Editing a minibinder against a mycobacterial DUF222 protein

The target was a DUF222 domain-containing protein from Mycobacterium, and the sequence used may represent just one domain of it. Its site was a helical surface where leucine, tyrosine and tryptophan side chains lay among charged ones.

The target sequence: MEQLLKRVEKGSQVRGSDDDRVLEELKLHRDATPEGDLRSALAWLCNAQSRITSSPTTAHSREVLLAAYEVKRILATAGGTRR

The starting minibinder, 67 residues long: MSLVDFARAVAQIAIQGDRGEMNRTIRNFRRESPEVSDSKISRLRSAAYAFANPKMSMEEVMDIVDN

Modelled complex:
């Protein structure tokens, strides 16, 4: 997951063919994640990544970064449920 | 809502550019969390716009939450 999030962050700076592959990998992680805060954050990230692919705007790029930060925050507190 | 949740919410609103929603969110948070200083709220509002108009990272925004 951490390497995938780094690719998300890199992709938000430079559009390329990897964006579609990143999205498919994110969906696999979302689908494998049980209901909860992490799955909800992954769903948000999938939606934001999808919007970048079809319409690469600054706003969409910033939303991808915001959603990626939320996923990272939840993973960093994996020993607890929230901060 | 927590201070972390507030910081995230105003960042998302700043991306959208909805100033009415920004003002309403700040007003509701002040009412709900009167222990949070007006200075902290103002700093987080300004940081949200700096994040959206990409001059600030999300890590820098969250530093304001912690300090």
């Amino acid at each position: 997951m951490e390497q995938l999030l780094k690719r998300v962050e890199k992709g938000s700076q430079v559009r390329g063919s990897d964006d579609d592959r990143v999205l498919e990998e994110l969906k696999l992680h979302r689908d494998a994640t049980p209901e909860g805060d992490l799955r909800s954050a992954l769903a948000w990230l999938c939606n934001a990544q999808s919007r970048i692919t079809s319409s690469p705007t600054t706003a969409h790029s910033r939303e991808v970064l915001l959603a990626a930060y939320e996923v990272k925050r939840i993973l960093a507190t994996a020993g607890g449920t929230r901060r | 809502m927590s201070l972390v949740d507030f910081a995230r919410a105003v960042a998302q609103i700043a991306i959208q550019g909805d100033r009415g929603e920004m003002n309403r969110t700040i007003r509701n948070f002040r009412r709900e969390s009167p222990e949070v200083s007006d200075s902290k709220i103002s700093r987080l509002r300004s940081a949200a716009y700096a994040f959206a108009n990409p001059k600030m990272s999300m890590e820098e925004v969250m530093d304001i939450v912690d300090n």

Every structure and every change in binding described here was computed, with nothing measured at the bench.

In the starting model, the target's L66 lay in the middle of the site, approached by binder helices 1, 3 and 4. Toward one end were the target's A59, R62 and E63, and toward the other its Y69, E70, K72 and R73. Each variant made a single edit to the baseline, meaning the best design up to that point.

The first edit was Q12F, in binder helix 1, where the glutamine rested against the target's L66. This variant was predicted to bind worse, and the starting design remained the baseline. No reliable bound arrangement emerged, so the ring's contacts could not be read. Phenylalanine beside leucine is usually a reasonable pairing, and the reason for the loss was unclear.

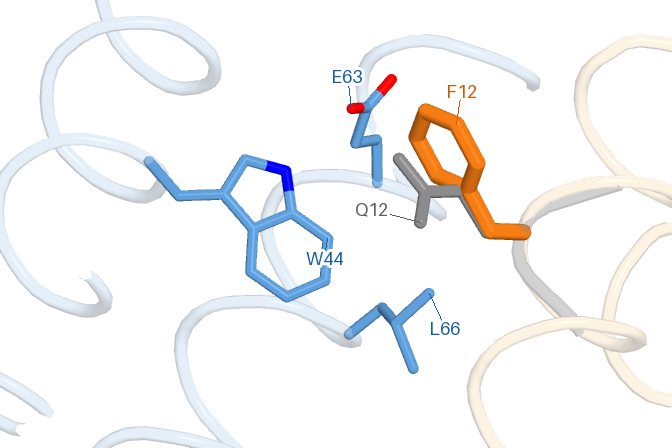
Q12F laid onto the earlier design's pose, with the old side chain in gray, the new one in orange, and target residues W44, E63 and L66 in blue. Each close-up shows one of several predicted models, with close polar atoms joined by dashes; the discussion ignores those that don't recur across predictions.

In helix 3, F51L changed a phenylalanine that lay against the target's R62 and L66 and hydrogen-bonded to R62 through the backbone. Predicted binding was far worse, and the edit was dropped. The variant could not be placed on the target with confidence. Since leucine is also hydrophobic, the ring's size or flat shape probably mattered here.

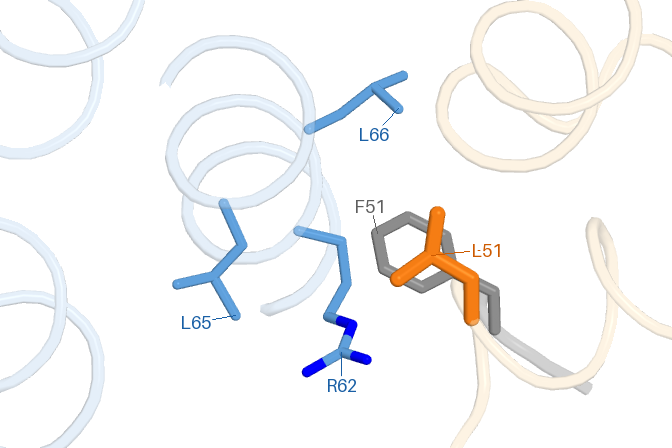
F51L superimposed on the earlier design's pose, with target residues R62, L65 and L66.

Back in helix 1, R8H replaced an arginine that touched the target's W44 and formed a salt bridge with its E70, while sitting near the like charge of its R73. The variant was predicted to bind worse, so arginine stayed. Its position on the target was uncertain. Histidine is shorter and mostly uncharged, and losing the salt bridge plausibly cost more than any easing of repulsion returned.

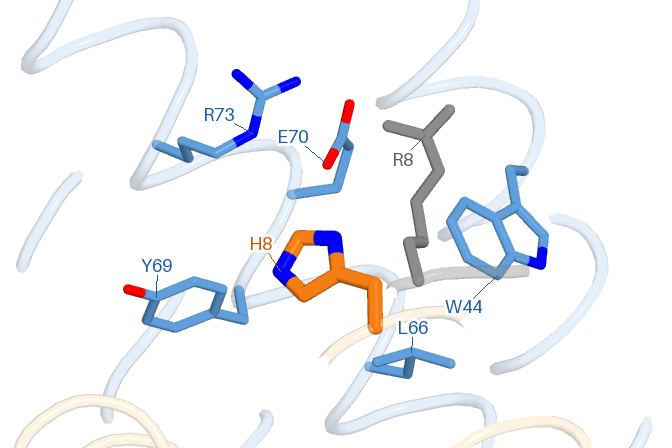
R8H among target residues W44, L66, Y69, E70 and R73.

Further along that helix, Q16Y altered a glutamine that had no consistent contact with the target. This variant was predicted to bind better and became the baseline. The tyrosine lay against the target's A59 and E63 and made a hydrogen bond to E63. It seemed to extend the interface, offering both a broad ring for packing and a hydroxyl suited to an acidic neighbor.

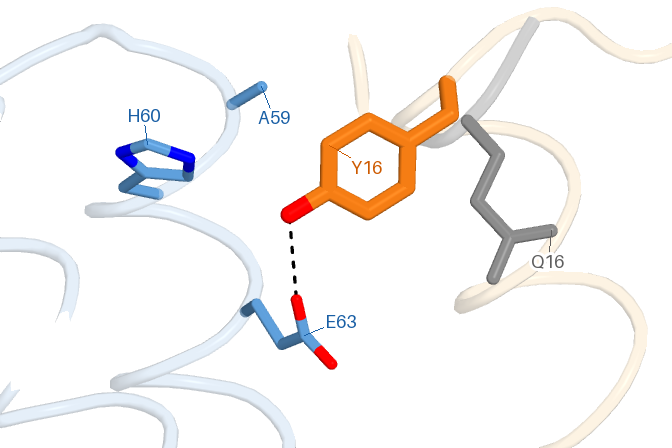
Q16Y beside target residues A59, H60 and E63.

Next door, I15M exchanged an isoleucine nestled against the target's A59, R62 and E63. With methionine, the design was predicted to bind far worse, and the baseline stood. There was no trustworthy model of the complex. A compact, branched side chain may have fitted this patch in a way that a longer, more flexible one could not.

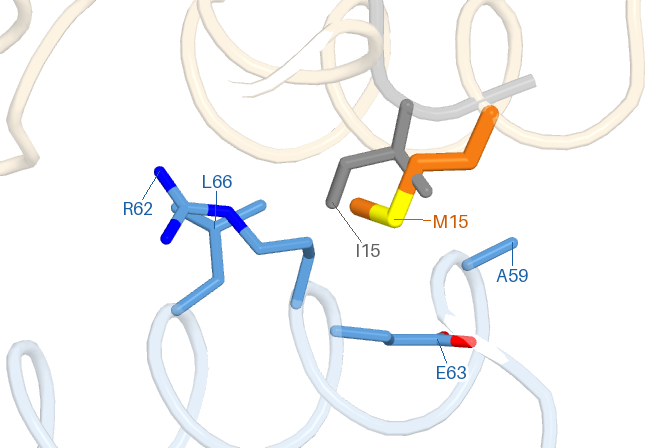
I15M with target residues A59, R62, E63 and L66.

In the loop between helices 3 and 4, P54G removed a proline that leaned on the target's R62. The prediction was for better binding, and G54 joined Y16 in the baseline. The glycine only grazed R62, so added contact did not explain the gain. Perhaps a more flexible loop let binder residues F51 and M56 settle more comfortably into their backbone hydrogen bonds with that arginine.

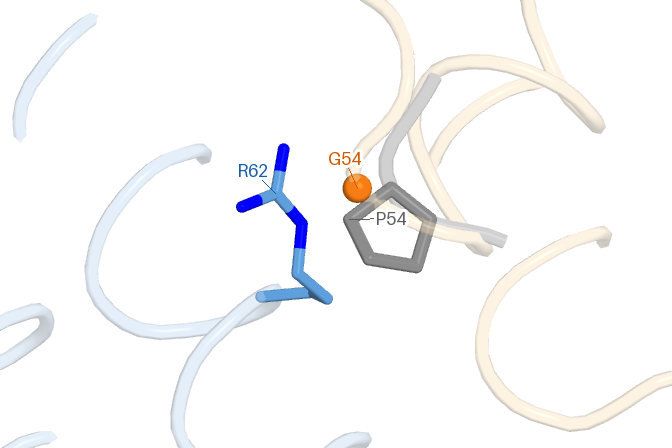
P54G next to target residue R62.

The edit V10L enlarged a helix 1 valine that made no lasting contact with the target. Predicted binding was about the same, and valine was retained. The leucine did not engage the target either, which suggested that this position could take a little extra bulk without affecting the interface.

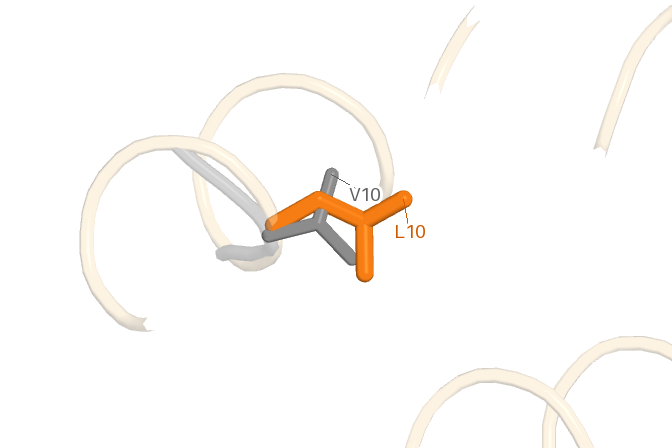
V10L, with no target residue near enough to draw.

Position 51 came up again with F51E, the phenylalanine still lying against the target's R62 and L66 and keeping its backbone hydrogen bond to R62. This variant was predicted to bind far worse and was set aside. It had no dependable placement on the target. Glutamate might look like a partner for arginine, but it would also bring charge beside L66. Taken with the leucine result, this pointed to a need for the broad aromatic face, which both replacements lacked.

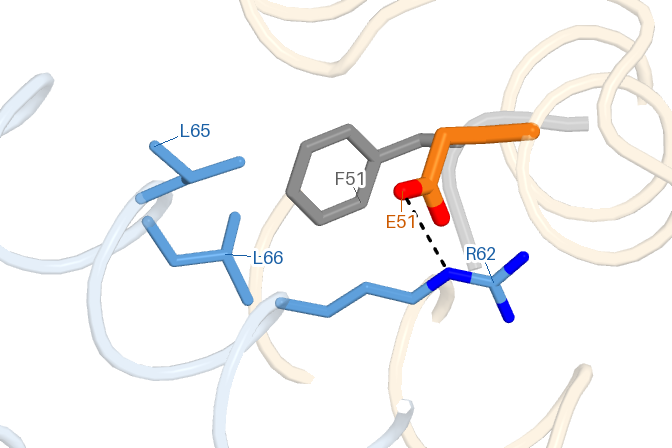
F51E with target residues R62, L65 and L66.

At the binder's C-terminus, N67S replaced an asparagine with no regular partner on the target. The serine variant was predicted to bind better, so S67 was carried forward with Y16 and G54. Serine formed no steady contact either, and the interface offered no explanation for the gain.

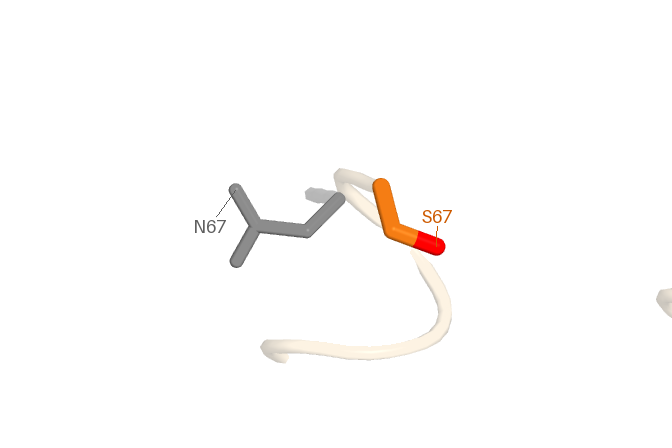
N67S, with no target residue within drawing distance.

In helix 3, S42E put a negative charge in place of a serine that did not consistently touch the target. The edit left predicted binding essentially unchanged and was not kept. The glutamate likewise found no partner, and was probably too far from the site for its charge to matter.

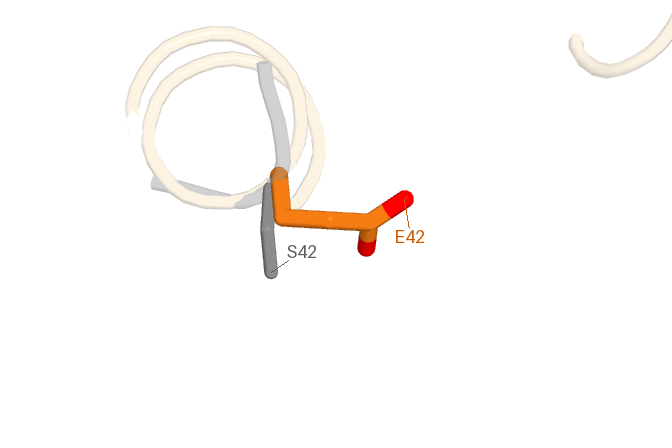
S42E, with no target residue close enough to appear.

The edit A11R concerned a small helix 1 side chain that sat directly against the target's L66. The resulting design was predicted to bind far worse, and alanine remained. No convincing bound arrangement was found. A long, charged arginine was likely hard to accommodate where a methyl group had met a hydrophobic surface.

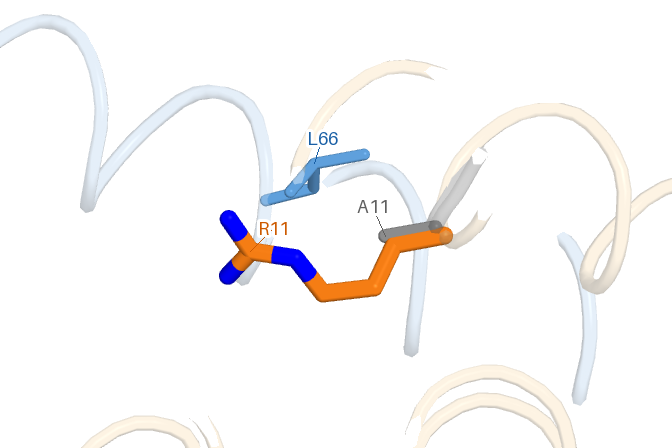
A11R beside target residue L66.

With Y16I, the tyrosine introduced earlier gave way to isoleucine. In this baseline, the tyrosine touched the target's A59, H60 and E63 and hydrogen-bonded to its R51 and E63. Binding was predicted to be worse, so the baseline kept Y16. Isoleucine made no persistent contact with the target, much like the original glutamine. The position apparently rewarded the reach of the ring and its polar tip, and hydrophobicity alone was no substitute.

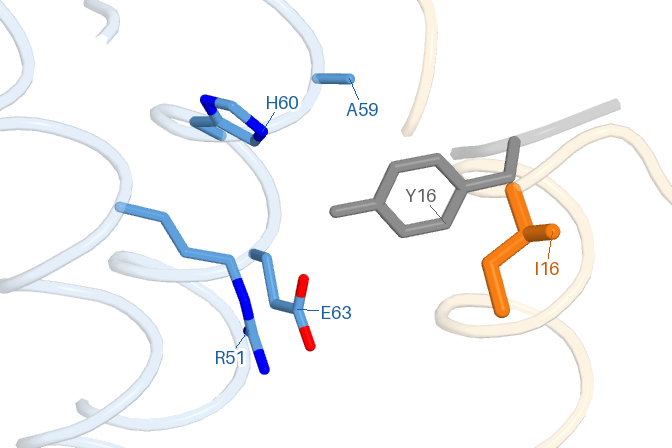
Y16I among target residues R51, A59, H60 and E63.

In helix 4, M58W replaced a methionine lying against the target's L66 and Y69. This variant was predicted to bind far worse and was discarded. Tryptophan still touched both residues, but other contacts disappeared: binder V4 left the target's R73, binder E59 lost its salt bridge to the target's K72, and binder M62 came away from the target's Y69. The bulky ring may have propped that end of the interface open.

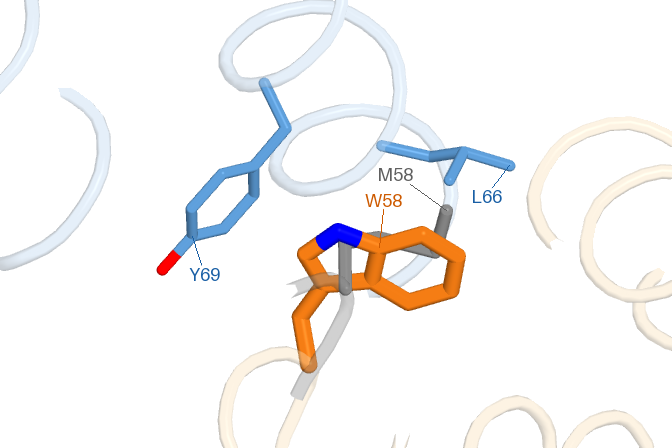
M58W with target residues L66 and Y69.

Then Q12F was tried again, now on the baseline carrying Y16, G54 and S67. Here the glutamine touched the target's L66 and also hydrogen-bonded to its E63. The variant was predicted to bind better and became the new baseline. Phenylalanine gave up the hydrogen bond but packed against both E63 and L66, while binder F51 gained contact with the target's L65, consistent with a snugger fit. The same edit had worsened the prediction for the starting design, so its value evidently depended on the rest of the binder. Y16, a helical turn away, might have steadied the region, but no variant isolated which earlier edit made the difference.

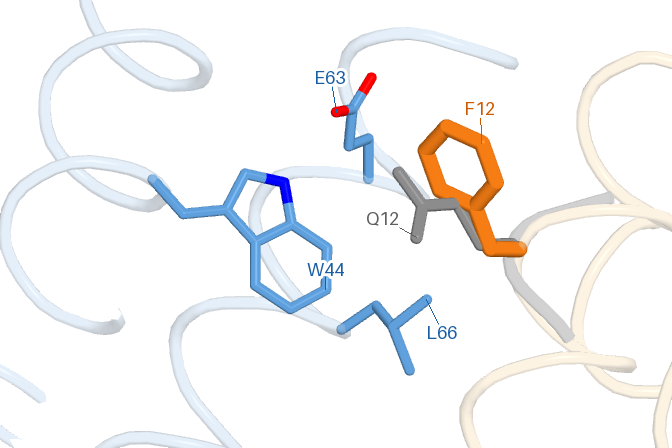
Q12F with target residues W44, E63 and L66.

In the loop before helix 4, K55L changed a lysine that had no sustained contact with the target. Predicted binding became far worse, and lysine was kept. The leucine also lacked steady contact, yet the binder sat differently on the target. Losing a charge or adding a hydrophobic group may have altered the loop's preferences, though direct contacts could not account for the shift.

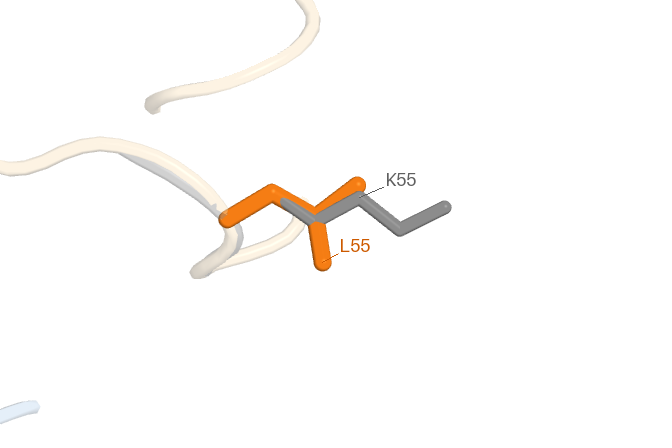
K55L, with the old binder laid onto the new pose and no target residue near enough to draw.

The edit D63E lengthened an acidic side chain in the binder's helix 4, at a position with no stable target contact. The variant was predicted to bind about as well as the baseline, which stayed as it was. The new glutamate did not engage the target, and preserving the charge outside the contact surface presumably changed little.

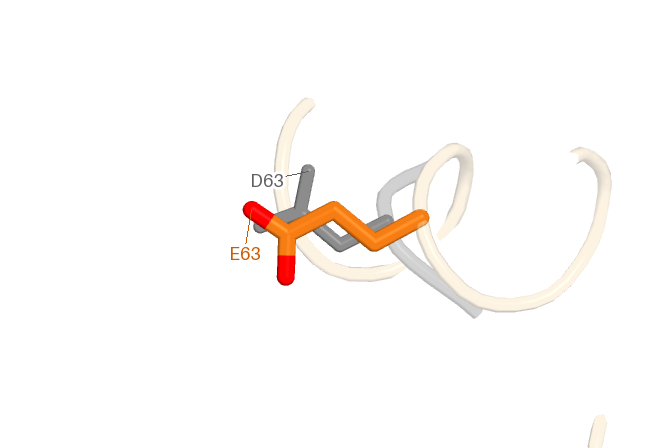
The binder's D63E edit, with no target residue close enough to show.

At position 11 in helix 1, A11I again replaced the alanine that rested on the target's L66. This design was predicted to bind worse and was not adopted. Isoleucine kept the L66 contact, but binder I15 lost touch with the target's E63, binder F51 with its L66, and binder E59 with its Y69. Together with the arginine result, this suggested that room was limited and that alanine let the helices approach closely.

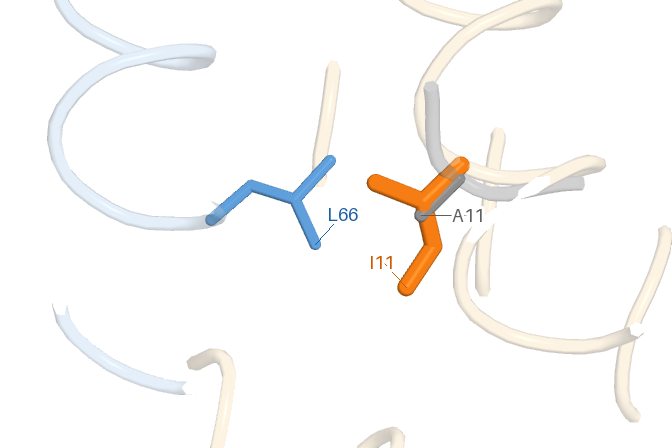
A11I next to target residue L66.

In helix 4, M62L exchanged a methionine that lay against the target's Y69. The leucine variant was predicted to bind far worse, leaving the baseline in place. Its bound arrangement was too uncertain to interpret. Methionine's flexible, sulfur-containing chain often sits well on aromatic rings, and branched leucine may have been unable to reproduce that fit.

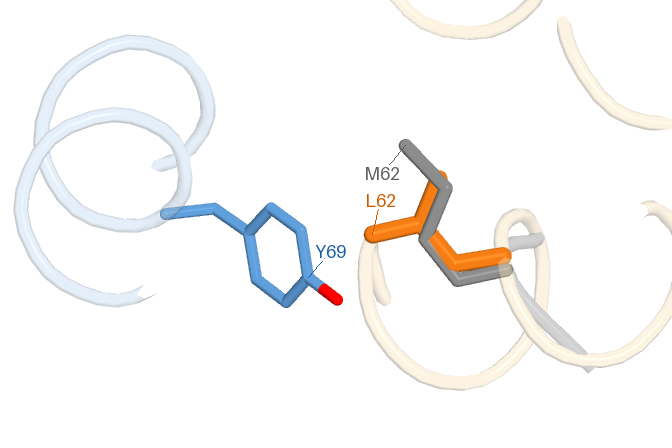
M62L overlaid on the earlier design's pose, with target residue Y69.

The best design overall carried Q12F, Q16Y, P54G and N67S. It was predicted to bind far better than the starting design, and its interface was modelled with confidence.

Its sequence: MSLVDFARAVAFIAIYGDRGEMNRTIRNFRRESPEVSDSKISRLRSAAYAFANGKMSMEEVMDIVDS

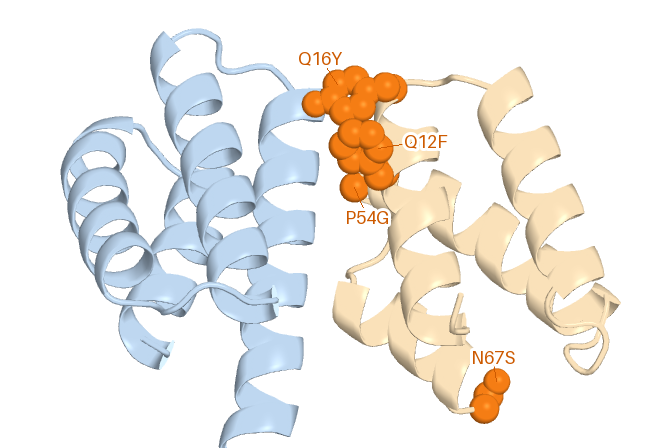
The whole final complex, with the target in pale blue, the binder in pale orange, and the side chains that differ from the start as orange spheres.

So what did this target want from a binder? The predictions favored closely fitted, largely hydrophobic packing around the target's L66, supplied by a small alanine at binder position 11, a flexible methionine at 58, and aromatic rings at 51 and, once the other retained edits were present, at 12. Toward the target's A59, R62 and E63, they favored a branched isoleucine at 15 and a tyrosine at 16 that could both pack and hydrogen-bond. Binder F51 and M56 held the target's R62 through backbone hydrogen bonds, with glycine preferred over proline nearby at 54.

At the other end, the favored design kept binder R8 against the target's W44 and paired with its E70, and binder M62 on its Y69. Binder V4 met the target's R73 and binder E59 formed a salt bridge with its K72, although neither position was edited.

The predictions argued against adding bulk at binder positions 11 and 58, removing the ring at 16 or 51, or trading the long, charged arginine at 8 for histidine. They also cautioned against treating hydrophobic residues as interchangeable at 15 and 62, and against assuming that a loop residue such as K55 was free to change because it made no steady contact. The favored binder preserved its existing fit and added aromatic contacts beside it.